The target is bis(5'-nucleosyl)-tetraphosphatase from Traorella.

Target sequence: MEKSCGIILYTNIERKRYYLLIKDERGKIGFPKGHIEKNETELECALRETWEETSIMPDINSKFYKQIQYRLPNGSIKHVVYYLGYFEKQVPTHQQGYEHFEYLLLTYQEAIRALTHDNTKKILLDAESYLNQGWHYSF

Starting binder sequence: MDFLESFRGFSEETLEIHIKFFQKRLKKLEKKAKKNGSTPESRREFRFSLRILRQLVRALRRKRRRRRR

Every structure and outcome here is a computer prediction, and none has been measured.

## Trial 1

Problem: Are F to W at position 3 and E to A at position 5, in the binder's first helix, predicted to improve on the starting design?

Solution: No, the two are roughly equal. W3 rests against the target's M57 and Q90, as F3 does. A5 gives up a salt bridge to target K89, apparently at little cost. The start remains the incumbent.

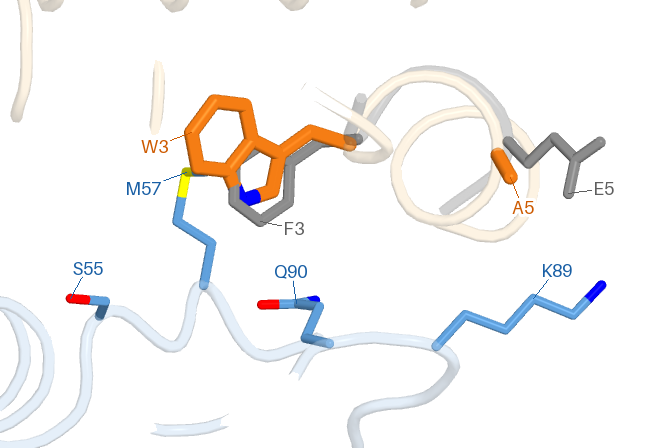
The swaps at positions 3 and 5 near M57, K89 and Q90, with old side chains gray, new ones orange and target residues blue. Each close-up shows one of several predicted models, with close polar atoms joined by dashes; some don't hold up in repeat predictions, and the text doesn't count them.

## Trial 2

Problem: What does F to K at position 22, in the second helix, do to predicted affinity?

Solution: It lowers it sharply. F22 lies against target W51 and M57, while K22 keeps only M57. A charged, flexible chain is probably a poor cover for this hydrophobic patch.

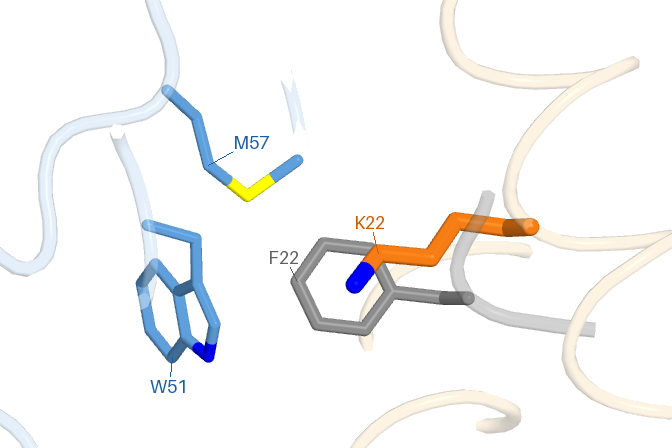
F to K at position 22, beside target W51 and M57.

## Trial 3

Problem: Are F to Y at loop position 10 and F to R at position 21, in the second helix, expected to increase affinity?

Solution: No; a large decrease is expected, and the variant cannot be placed reliably on the target. In the incumbent, F10 touches target P58 and D59, and F21 covers L47, R48 and W51. Arginine could be repelled by R48, but either swap may be responsible.

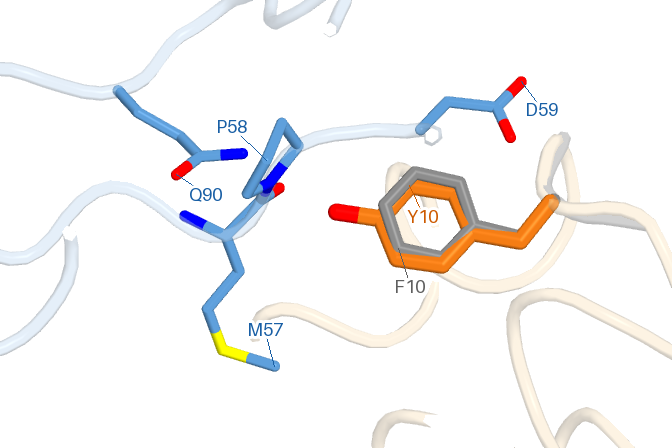
F to Y at position 10, laid onto the earlier pose near target M57, P58 and D59.

## Trial 4

Problem: True or false: F to Y at position 3, with E to Q at position 41 in the third helix, is predicted to favor binding.

Solution: True, and this becomes the incumbent. Y3 keeps the contacts with target M57 and Q90 and adds a hydrogen bond to the backbone of S55. The binder's M1 also settles against target Q90 and V91. Neither residue at 41 holds a contact, so the new hydroxyl is a plausible cause, though the swaps are not tested separately.

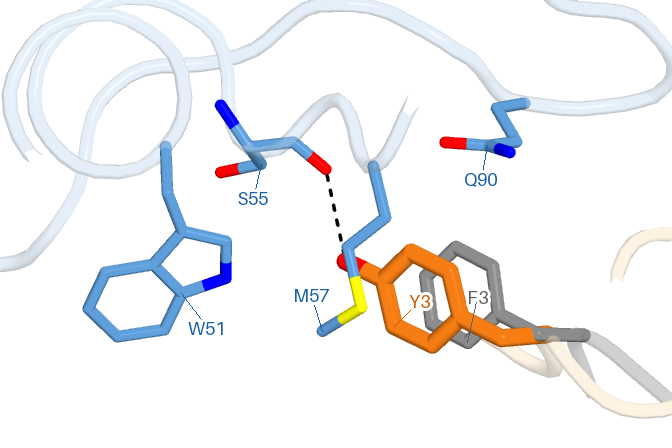
F to Y at position 3, among target W51, S55, M57 and Q90.

## Trial 5

Problem: With K to H at position 28, in the second helix, would predicted binding suffer?

Solution: No, it would hold steady. K28 forms a salt bridge with target E37, and H28 finds no lasting partner, which suggests that the bridge contributes little. The incumbent stays.

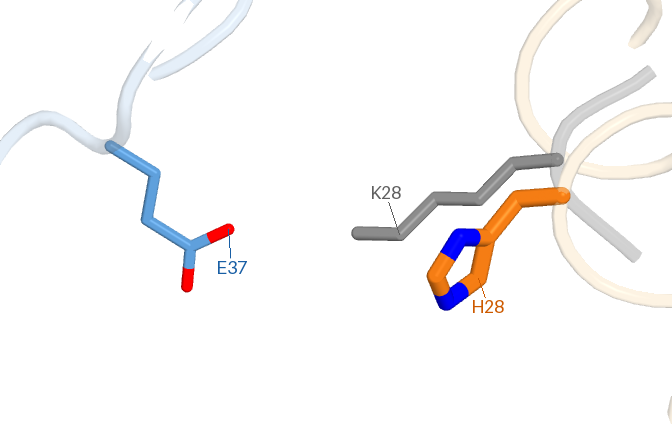
K to H at position 28, near target E37.

## Trial 6

Problem: Is modelled binding diminished by Y to F at position 3 with E to I at position 5?

Solution: Yes, greatly. F3 loses the bond to target S55 and its hold on M57 and Q90. I5 takes over those last two, abandoning the salt bridge to K89. The first helix seems to shift, perhaps because a new hydrophobic side chain competes for the site.

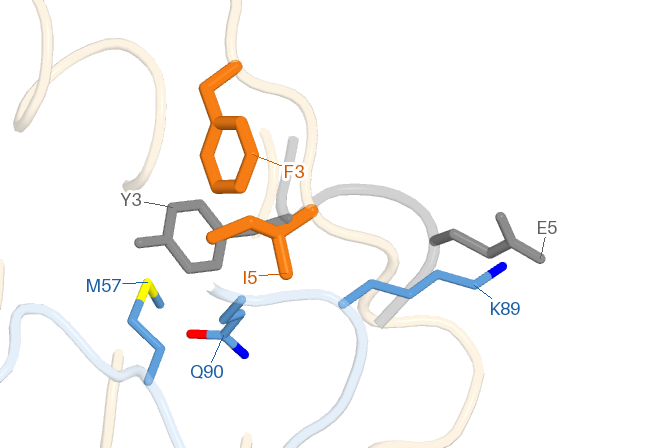
The swaps at positions 3 and 5 near target M57, K89 and Q90, with the old binder laid onto the new pose.

## Trial 7

Problem: Is F to L at position 10 predicted to improve on the incumbent?

Solution: No, it is a long step backward, with no trustworthy bound arrangement. Leucine is hydrophobic too, so the surface at target P58 and D59 may need the size or flatness of a ring.

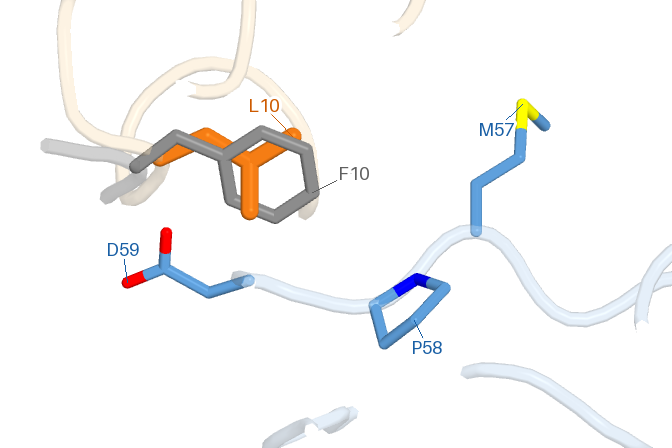
F to L at position 10, near target M57, P58 and D59.

## Trial 8

Problem: What does H to Y at position 18, in the second helix, do to computed affinity?

Solution: It raises it, giving a new incumbent. H18 touches target M57 and hydrogen-bonds to the backbone of P58. Y18 keeps both interactions and also presses against L47 and P58. The larger ring probably fills this nonpolar space better.

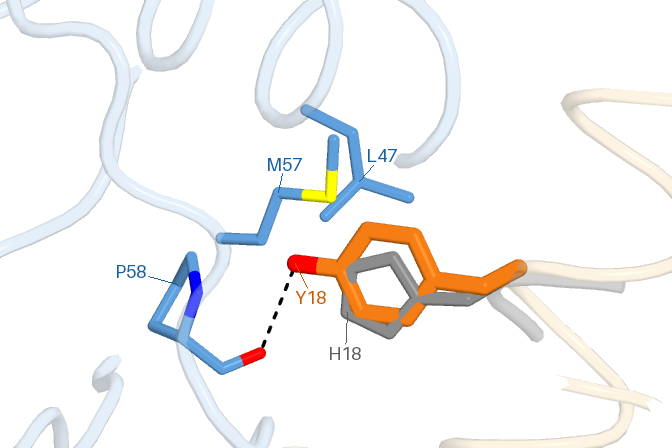
H to Y at position 18, among target L47, M57 and P58.

## Trial 9

Problem: Are M to L at position 1 and S to A at position 11, both in loops, expected to increase affinity?

Solution: No; a steep decrease is expected. M1 lies along target S55, Q90 and V91, and L1 lets go of them all. A11 retains the backbone hydrogen bond to target D59. Branched leucine may fit poorly, although losing serine's hydroxyl could also matter.

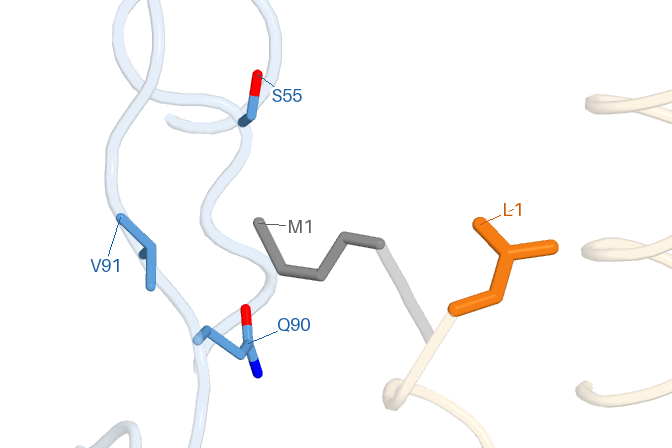
M to L at position 1, near target S55, Q90 and V91.

## Trial 10

Problem: True or false: I to L at position 17 and Y to R at position 18, in the second helix, are predicted to favor binding.

Solution: False; they would strongly disfavor it. L17 meets target L43 as I17 does. R18 still reaches L47 and M57 but loses P58, hydrogen bond included, and the binder's F21 slips off target E44 and L47. Placing a charge in nonpolar surroundings is the likelier culprit.

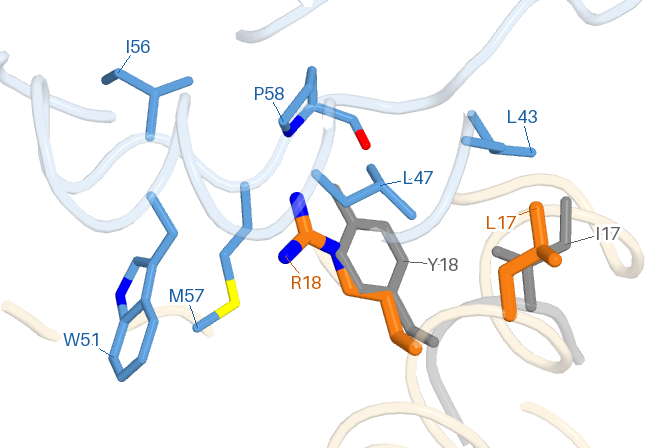
The swaps at positions 17 and 18, near target L43, L47, M57 and P58.

## Trial 11

Problem: With F to W at both positions 10 and 22, would predicted binding suffer?

Solution: No, it would improve, and both swaps are carried forward. W10 trades target P58 for M57 while keeping D59. W22 spans W51 and M57, where the incumbent's F22 reaches only M57. Broader rings plausibly bury more of this patch, but neither can take sole credit.

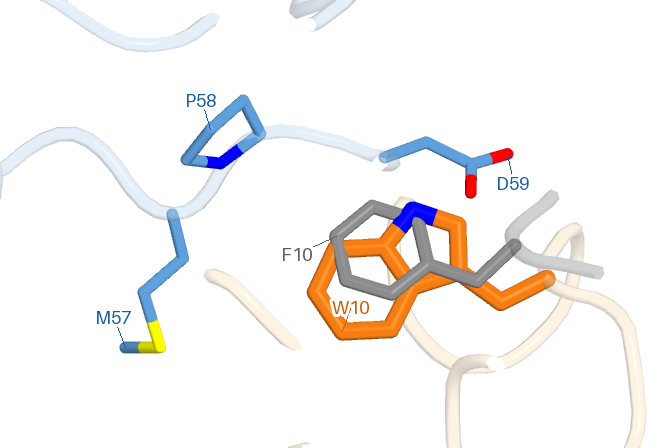
F to W at position 10, beside target M57, P58 and D59.

## Trial 12

Problem: Is modelled binding diminished by K to R at position 20 and N to Y at position 36, in the second helix?

Solution: No, it is about the same, and the incumbent stands. K20 only grazes target E44, while R20 and both residues at 36 make no persistent contact.

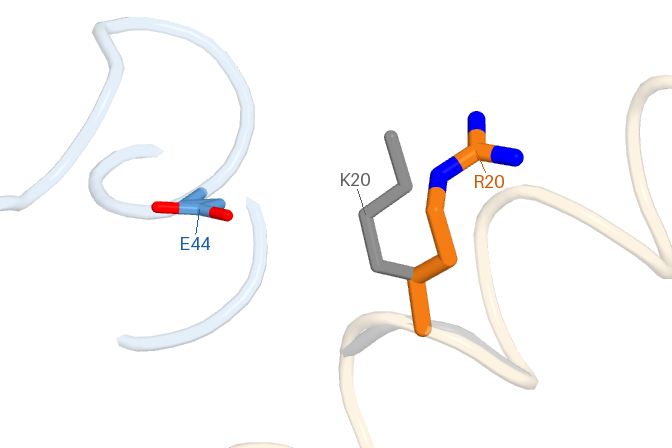
K to R at position 20, near target E44.

## Trial 13

Problem: Are M to Q at position 1 and R to Y at position 25, in the second helix, a predicted improvement?

Solution: No, the result is roughly equal. Q1, unbranched near the backbone like methionine, keeps target Q90 and V91 and hydrogen-bonds to the V91 backbone. R25 skims target R48, W51 and E52, whereas Y25 leans on W51. The binder's K28 also nears target R48, a like charge that may offset any gain. Neither swap is kept.

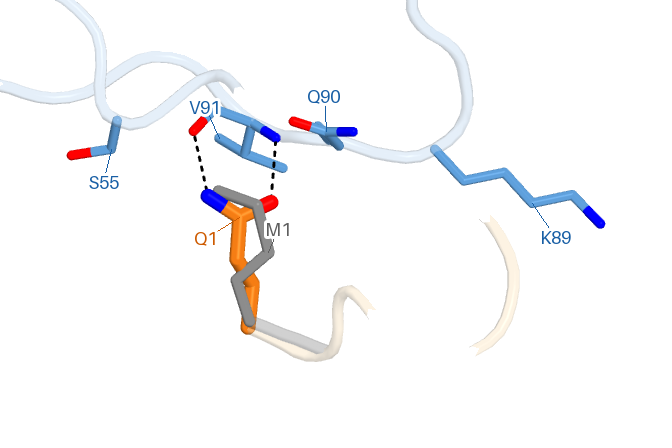
M to Q at position 1, near target S55, Q90 and V91.

## Trial 14

Problem: What does R to K at position 64, in the third helix, do to predicted affinity?

Solution: Nothing meaningful, so the incumbent remains. The charge is conserved, and neither side chain engages the target.

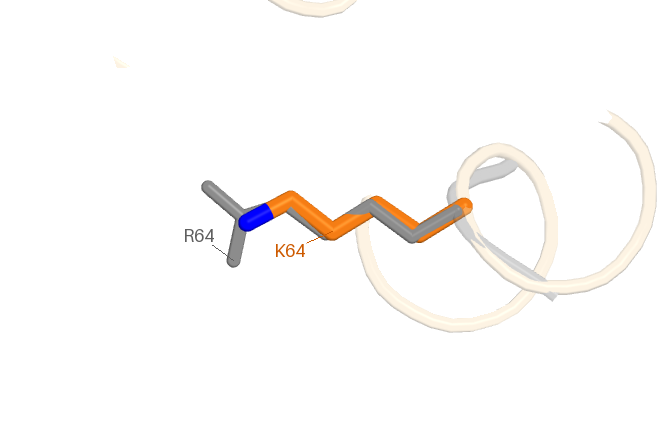
R to K at position 64, with no target residue close enough to draw.

## Trial 15

Problem: Is R to Y at position 25, on its own, expected to increase affinity?

Solution: No; little change is expected, and it is not adopted. Y25 again meets target W51, and the binder's K28 again approaches target R48. With trial 13, this suggests that Q1 is also about neutral.

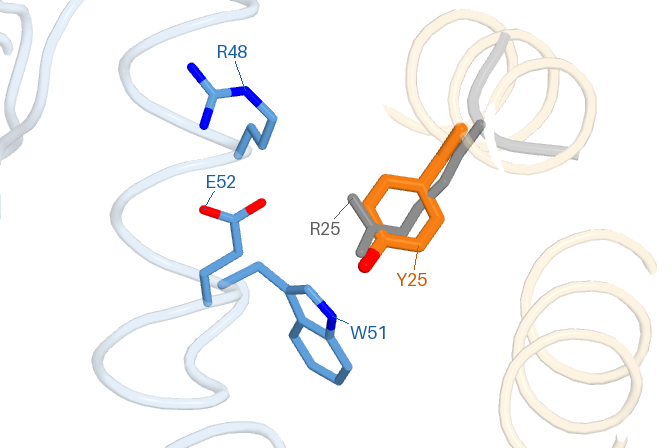
R to Y at position 25, near target R48, W51 and E52.

## Trial 16

Problem: True or false: T to L at position 14, in the second helix, with R to K at position 64, is predicted to favor binding.

Solution: False; it would be essentially unaffected. L14 still touches target D59 but loses threonine's hydrogen bond to it, while K64 stays clear. A new salt bridge from binder R25 to target E52 may compensate.

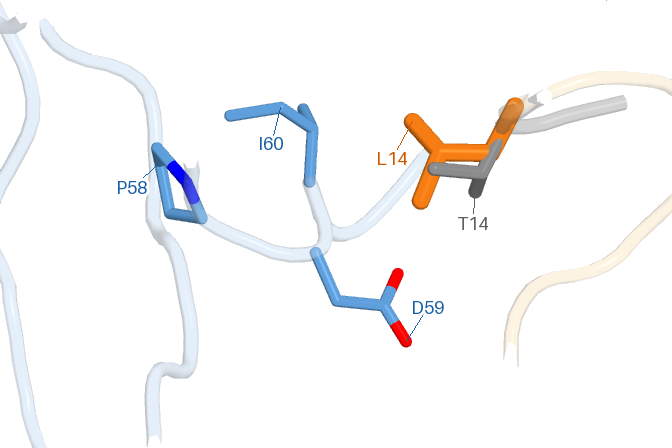
T to L at position 14, near target P58, D59 and I60.

## The final design

The best design comes from trial 11 and carries Y3, W10, Y18, W22 and Q41. It is predicted to bind far better than the start, with a confidently modelled interface.

Final binder sequence: MDYLESFRGWSEETLEIYIKFWQKRLKKLEKKAKKNGSTPQSRREFRFSLRILRQLVRALRRKRRRRRR

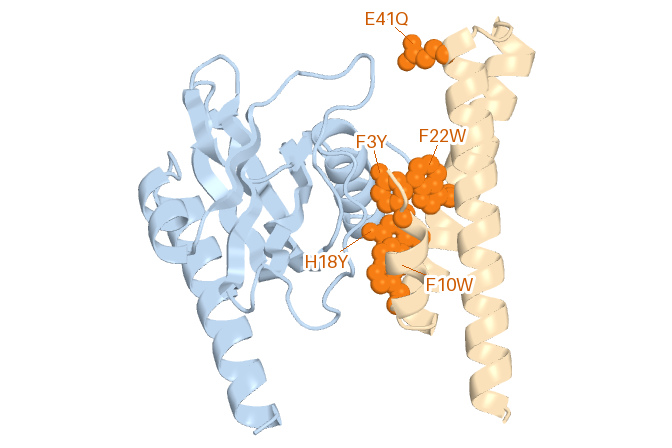
The final complex, with the target pale blue, the binder pale orange and side chains that differ from the start as orange spheres.

The predictions favor aromatic side chains gathered around the target's M57 and the nearby L47 and W51. Tyrosines at binder positions 3 and 18 combine packing with hydrogen bonds to the backbone of target S55 and P58. Tryptophans at 10 and 22 are favored as a pair, and F21 covers target L47 and R48. At position 1, methionine or glutamine can lie along target Q90 and V91.

The predictions disfavor leucine at 10 and lysine at 22. Arginine at 18 or 21, leucine at 1 and isoleucine at 5 are also suspect, though each appears only alongside another swap. The salt bridges from positions 5 and 28 and the hydrogen bond from 14 seem dispensable, and the swaps tried at 20, 25, 36 and 64 make little predicted difference.